Engineer: The site on this MotB family protein from Leptospira interrogans combines a strand's backbone, acidic side chains and hydrophobic patches. How does an 81-residue minibinder satisfy all three?

Target: MGNYPGNLIIIEGHTDNVPIRTKKFSDNWQLSGERALSVLHYFLESKILDPRNFSLAGYGEFQPIVSNDTPENRALNRRVDIVVVPR

Starting binder: HYGVRISVYEGIVIARSEPDPRLSPAEWRSVQRQARRLFRALARRNKDGLRSGDARSLRRELRRLARREGLDVRLDDLYFQ

This is the structural model for those sequences.
């Protein structure tokens, strides 16, 4: 226990490969970051996350878990991953 | 990648775990406890979305993916809807 540094919580935003351009988001990088940030804000409002133990990432469309070649596969790529790992 | 990964989709939250063989049982339980707390919070946030019309198809695709990867999509008390 004394040598265990605690858990890191990594919040990772992802999109599919469909390009977006909106007033709020110029591309999938911004969208993925906003998805991750939305989850982080929820955890902070709920007071369940120590702010010192997280990292935040947006990966745009570039870390798919399946190909983007069908609508079903694209839905699997539109996600936020929250990874709890030992430090 | 070792640890617990929680994936939040539109209307669905799932979790999968790959125990880290370098952790003691107590350290692994600490990872699981924190992951369970985060999972429950996300499930509460997404409760109304769990009844969306697309959720059935997405659940089917997620089960296919989990079987392909050889993963248990339940972490004891964790599951998706």
């Amino acid at each position: 226990m004394g040598n265990y540094p605690g858990n890191l919580i990594i919040i990772e935003g992802h999109t599919d490969n469909v390009p977006i351009r909106t007033k709020k988001f110029s591309d999938n990088w911004q969208l993925s970051g906003e998805r991750a940030l939305s989850v982080l804000h929820y955890f902070l409002e709920s007071k369940i996350l120590d702010p010192r133990n997280f990292s935040l990432a947006g990966y745009g469309e570039f870390q798919p878990i399946v190909s983007n070649d069908t609508p079903e596969n694209r839905a699997l790529n539109r996600r936020v991953d929250i990874v709890v790992v030992p430090r | 990648h070792y640890g617990v990964r929680i994936s939040v989709y539109e209307g669905i939250v799932i979790a999968r775990s790959e125990p880290d063989p370098r952790l003691s049982p107590a350290e692994w339980r600490s990872v699981q406890r924190q992951a369970r707390r985060l999972f429950r919070a996300l499930a509460r946030r997404n409760k109304d979305g769990l009844r969306s019309g697309d959720a059935r198809s997405l659940r089917r695709e997620l089960r296919r993916l989990a079987r392909r990867e050889g993963l248990d999509v339940r972490l004891d008390d964790l599951y998706f809807q």

Analyst: Every structure and outcome here is computed, with no affinity measured. The binder's first strand pairs with target V80, I82 and V84, and its two helices pack alongside. Each mutant is compared with the template, the best design so far.

Engineer: Binder E27 touches target Y4, and binder L38 sits against target I9, F43 and I48. Is binding gained or reduced with E27L/L38Y?

Analyst: Greatly reduced, in the prediction. No reliable pose emerges. Tyrosine may be too bulky for that hydrophobic patch, though E27L could share the blame.

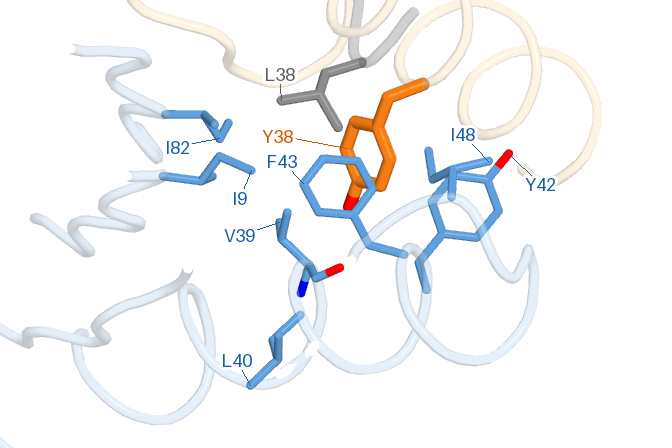
Binder L38Y, overlaid on the template's pose, near target I9, F43 and I48, with old side chains gray, new orange and target residues blue. Each close-up shows one of several predicted models, with close polar atoms joined by dashes; a bond that most other predictions lack is treated as absent in the text.

Engineer: Binder L58 contacts target A75 and L76, and binder L65 meets target I65. Does L58Y/L65I push affinity up or down?

Analyst: Down, as modelled. The tyrosine keeps only A75, and the isoleucine shifts to L76. Binder Y9 picks up target I65, but the first helix loses contacts, suggesting a poorer overall fit.

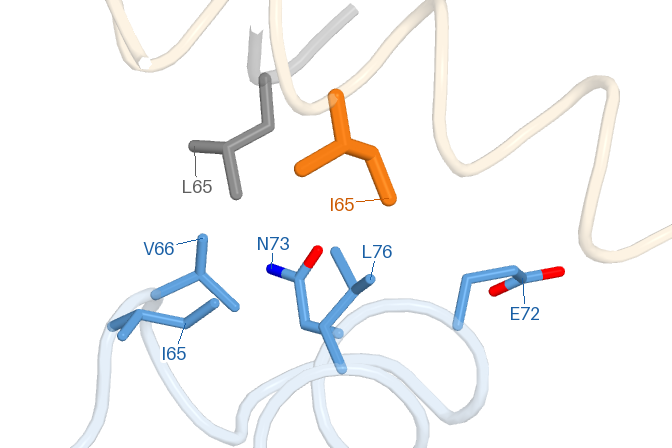
Binder L65I near target I65, V66 and L76.

Engineer: Binder G3 grazes target V84 and V85, while binder R45 hydrogen-bonds to target S38 and lies against Y42. What is the impact of G3L/R45Y?

Analyst: Predicted binding strength is essentially unaffected, so the template stays. Leucine adds a backbone bond to target V84 and touches P86. Tyrosine keeps Y42 and trades the S38 bond for V39 packing. Gains and losses, here and elsewhere, may cancel.

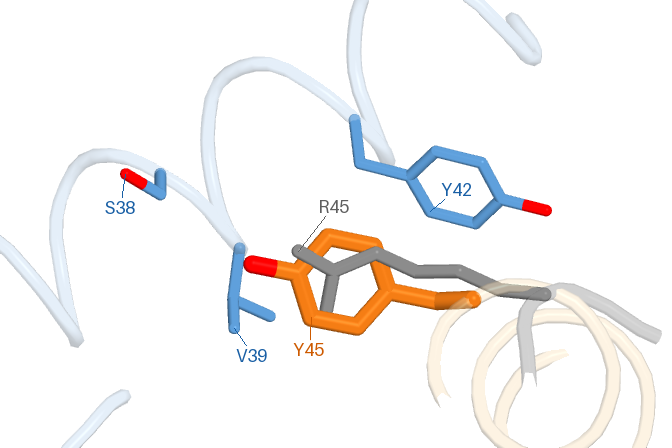
Binder R45Y beside target S38, V39 and Y42.

Engineer: Binder E27 meets target Y4, binder V31 rests on target N7 and V84, and binder S57 brushes target E72. How would you characterise E27Y/V31Q/S57H?

Analyst: Very unfavourable: predicted binding suffers, and the pose is uncertain. Polar glutamine may suit V84 poorly, but no change is isolated.

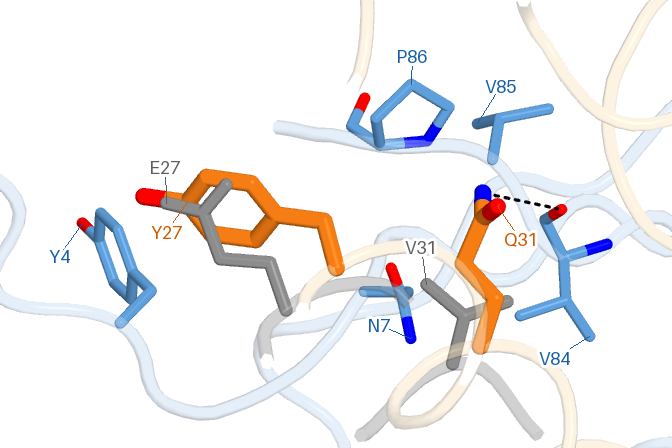
Binder V31Q and E27Y near target Y4, N7 and V84.

Engineer: Binder I6 pairs its backbone with target I82, and binder S7 hydrogen-bonds to target D81. With I6E/S7N, would binding get stronger?

Analyst: No, it is expected to weaken sharply, with no dependable pose. Glutamate may bring charge into a hydrophobic environment, and asparagine may not reproduce serine's bond.

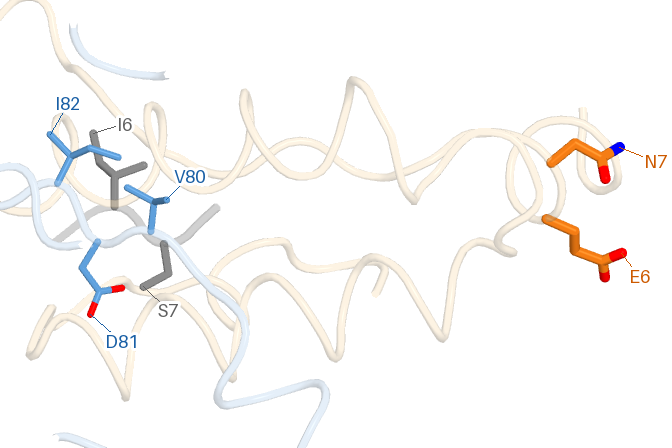
Binder S7N and I6E, overlaid on the template's pose, beside target D81 and I82.

Engineer: Binder A35 touches target V84, binder R45 engages target S38 and Y42, and binder R68 skims target I65 and V66. Is binding gained or reduced with A35I/R45S/R68H?

Analyst: Heavily reduced, by prediction, and the binder finds no clear placement. Isoleucine could crowd V84, while serine offers Y42 less surface.

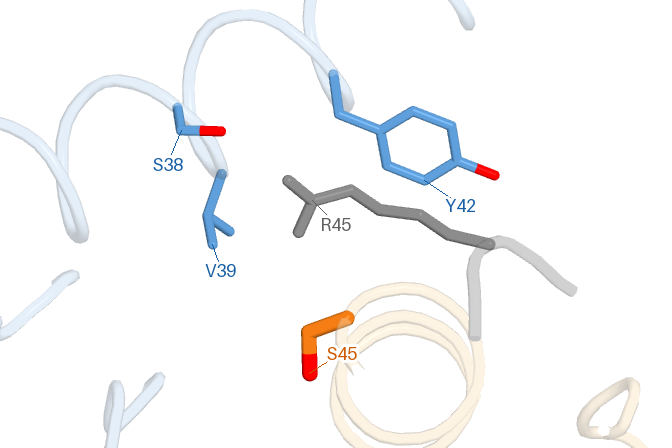
Binder R45S, overlaid on the template's pose, near target S38 and Y42.

Engineer: Binder R5 forms salt bridges with target E12 and D81 and touches V83. Binder R37 hardly reaches target I48. What's your opinion of R5P/R37F, up or down?

Analyst: Predicted affinity goes far down, without a trustworthy pose. Proline removes the positive charge and a backbone NH and fits strands badly, making it the likelier cause.

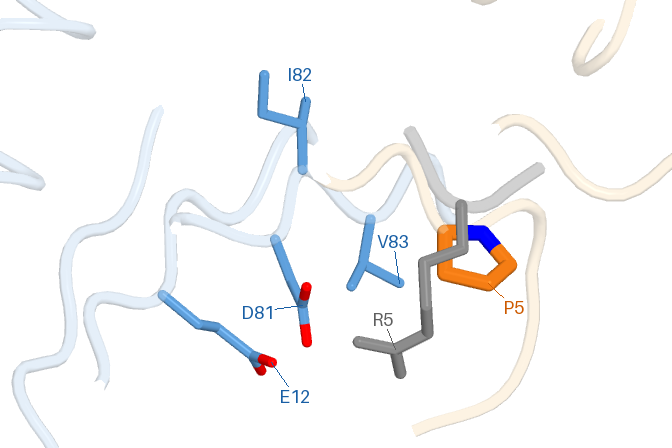
Binder R5P near target E12, D81 and V83.

Engineer: Binder S7 bonds to target D81, binder E27 touches target Y4, and binder E61 lies against target E72 and L76. Identify the impact of S7N/E27M/E61N.

Analyst: Computed binding strength decreases steeply, leaving the pose unresolved. Both mutants carrying S7N behave this way, which casts suspicion on it, though each has other changes.

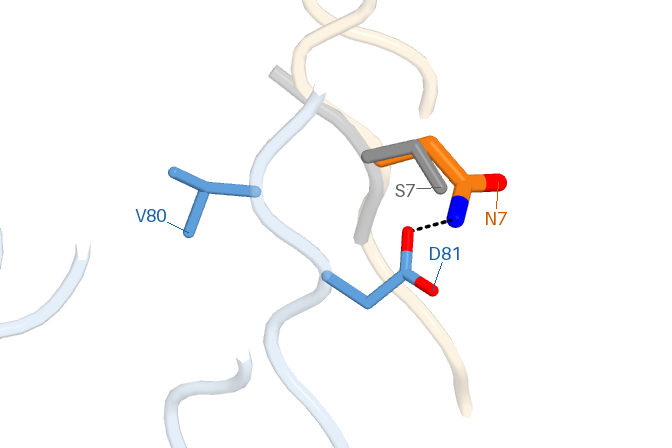
Binder S7N beside target V80 and D81.

Engineer: Binder I6 pairs with target I82, binder S30 grazes target Y4 and N7, and binder Y79 has no lasting contact. Characterise I6L/S30A/Y79D.

Analyst: Strongly unfavourable in the model. Leucine keeps the backbone bond and packs against I82, but binder L42 loses that residue, and binder E27 and L58 shed contacts too. Strands generally prefer isoleucine's branching, though Y79D might instead disturb the fold.

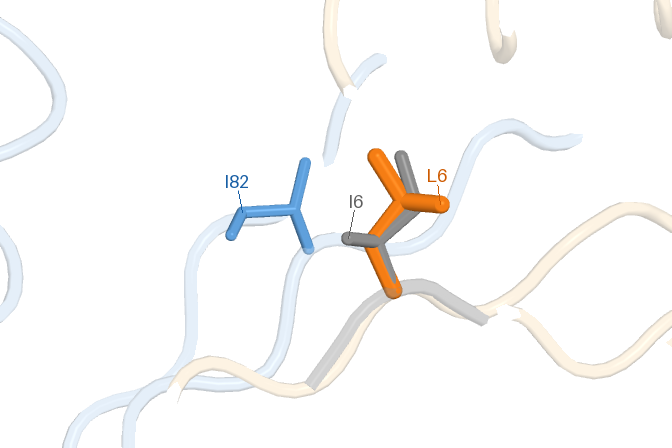
Binder I6L against target I82.

Engineer: Binder V8 pairs with target V80, binder R45 meets target S38 and Y42, and binder E61 meets target E72 and L76. Would V8F/R45S/E61I bind more strongly?

Analyst: No, it is predicted to bind much more weakly. Backbone pairing survives, but serine loses the S38 bond and isoleucine keeps only L76. Phenylalanine's bulk may add strain.

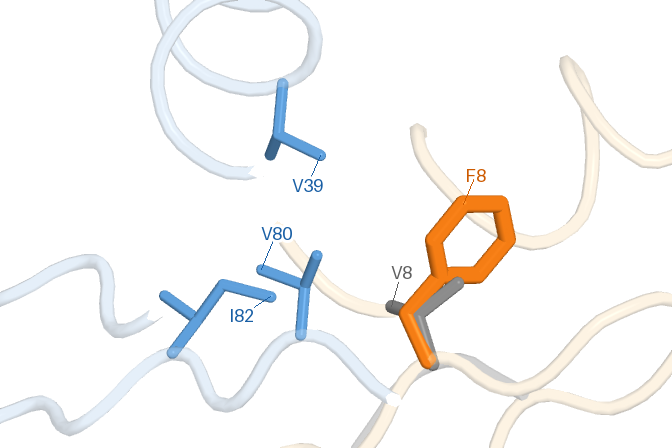
Binder V8F near target V39, V80 and I82.

Engineer: Binder Y9 rests on target L76 and R79, and binder L58 on target A75 and L76. Is binding gained or reduced with Y9W/L58F?

Analyst: Much reduced, as computed, with no convincing pose. Two enlarged side chains may compete for room around L76.

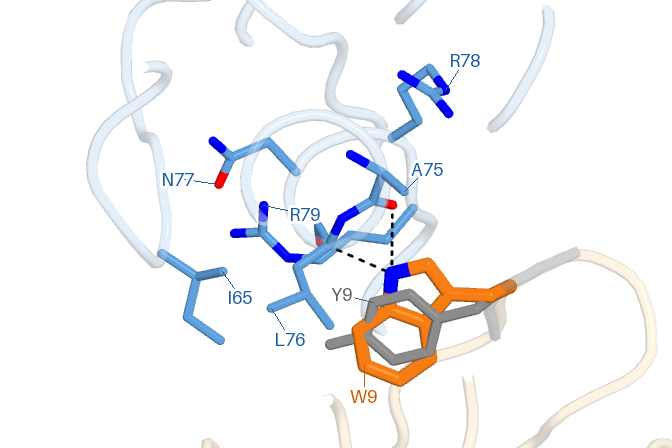
Binder Y9W near target L76, R78 and R79.

Engineer: Binder A41 packs against target Y42 and bonds to it through its backbone. Binder R45 contacts target S38 and Y42, and binder E61 target E72 and L76. Does A41S/R45L/E61K move affinity up or down?

Analyst: Down, the prediction says. Serine adds a hydrogen bond to Y42, but leucine loses S38, lysine loses L76, and binder L58 and L65 drop contacts. The losses apparently outweigh the new bond.

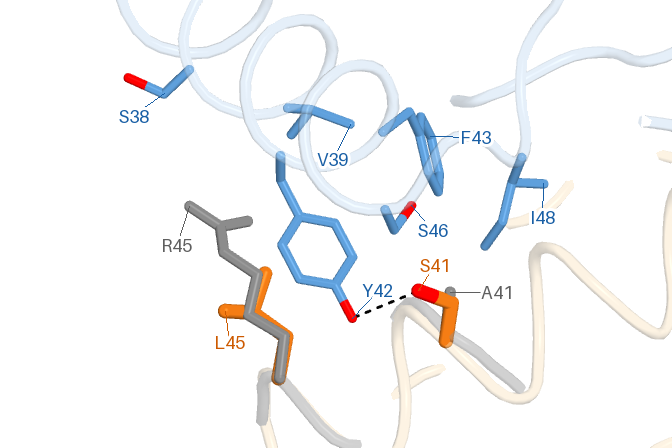
Binder A41S and R45L near target S38, Y42 and F43.

Engineer: Binder Q34 hydrogen-bonds to target N7 and touches I9, while binder L50 has no persistent contact. What does Q34E/L50A do to binding strength?

Analyst: It increases in the model, and this becomes the template. Glutamate keeps both contacts and adds target L49, while binder Y9 gains a hydrogen bond to the backbone of target L76. A carboxylate may accept N7's hydrogen bond better, but L50A could contribute indirectly.

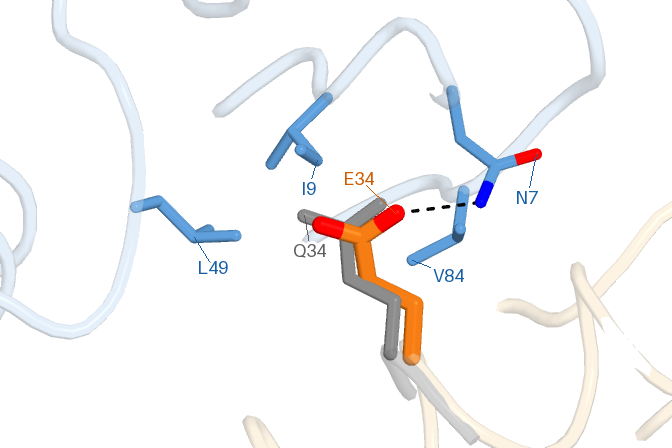
Binder Q34E near target N7, I9 and L49.

Engineer: In this template, binder S7 bonds to target D81, and binder L65 covers target I65 and V66. How would you characterise S7E/L65A?

Analyst: Highly unfavourable for predicted binding. Glutamate puts negative charge beside D81, probably repelling it, and alanine leaves both hydrophobic partners, only grazing L76. Binder Y9's new bond also goes.

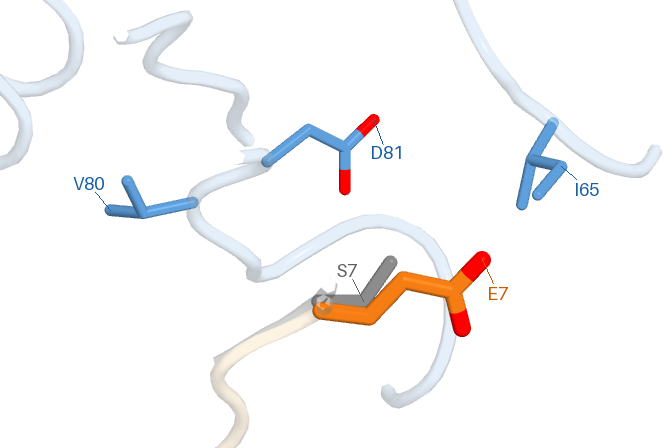
Binder S7E near target V80 and D81.

Engineer: Binder I12 and I14, on the second strand, make no regular target contact, and binder L65 covers target I65 and V66. Would I12V/I14V/L65Y strengthen binding?

Analyst: Yes, it is predicted to, and this is the new template. Tyrosine keeps the same partners and the valines stay clear of the target, so contacts alone don't explain the gain. The ring may cover the patch better, or the valines may adjust the core.

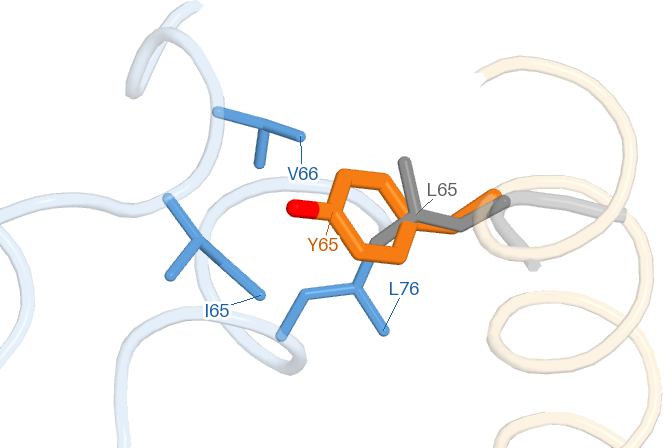
Binder L65Y against target I65 and V66.

Engineer: Binder N46 and G49 lack consistent contacts, and binder E61 now touches only target E72. Is binding gained or reduced with N46Y/G49I/E61R?

Analyst: Reduced, by prediction. Arginine touches E72 without a salt bridge, tyrosine brushes target V39, and isoleucine reaches nothing. Binder E10 gains a salt bridge to target R78, but binder Y9 trades R78 and its L76 bond for target I65, which may cost more.

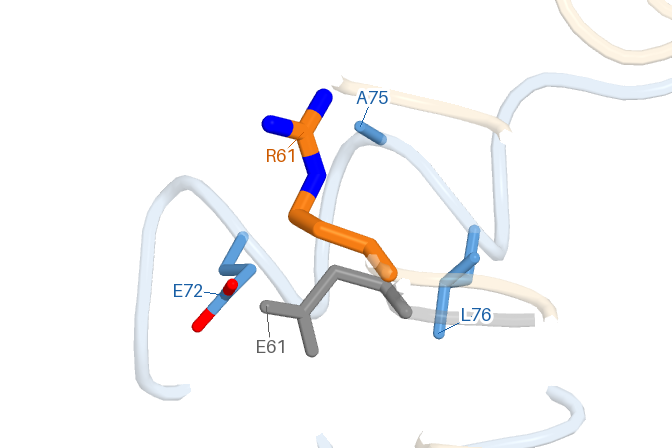
Binder E61R near target E72, A75 and L76.

Engineer: Binder V4 pairs with target V84, and binder S7 bonds to target D81. What's your view of V4Y/S7D, up or down?

Analyst: Far down, as modelled. Tyrosine preserves the backbone bond, but aspartate sets like charge against D81, as glutamate does, so repulsion is a plausible cause. Binder A35 also loses target V84, and binder Y9 loses target R78.

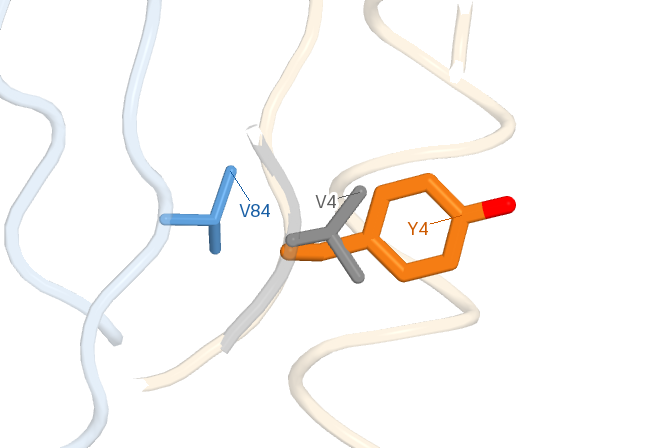
Binder V4Y beside target V84.

Engineer: Which design comes out best?

Analyst: The one combining Q34E/L50A with I12V/I14V/L65Y. It has a confidently modelled interface and is predicted to bind far better than the start.

Final binder: HYGVRISVYEGVVVARSEPDPRLSPAEWRSVQREARRLFRALARRNKDGARSGDARSLRRELRRYARREGLDVRLDDLYFQ

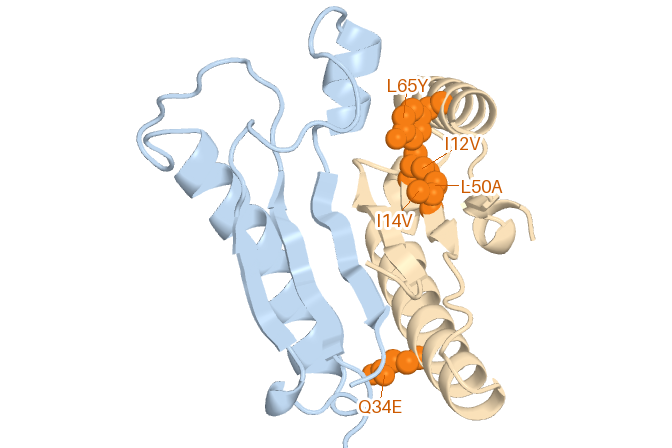
The final complex, with target pale blue, binder pale orange and side chains that differ from the start as orange spheres.

Engineer: So what does this target want?

Analyst: The predictions favor a paired strand, with binder V4, I6 and V8 bonding to the backbone of target V84, I82 and V80. Positive binder R5 meets target E12 and D81, small neutral S7 bonds to that same aspartate, and Y9 engages target L76, R78 and R79.

On the binder's first helix, they favor compact V31 and A35 against target V84, leucines at 38 and 42 around target F43, and E34 bonding to target N7. Binder position 45 takes arginine, or perhaps tyrosine, against target Y42. On the second helix, binder L58 and L62 meet target A75 and L76, and Y65 covers target I65 and V66.

They disfavor acids or asparagine at binder position 7, proline or charge at the strand's positions 5 and 6 respectively when these replace the native arginine and isoleucine, and extra bulk at 8, 9, 35, 38 or 58. Every mutant combines changes, so each single-position preference remains an inference.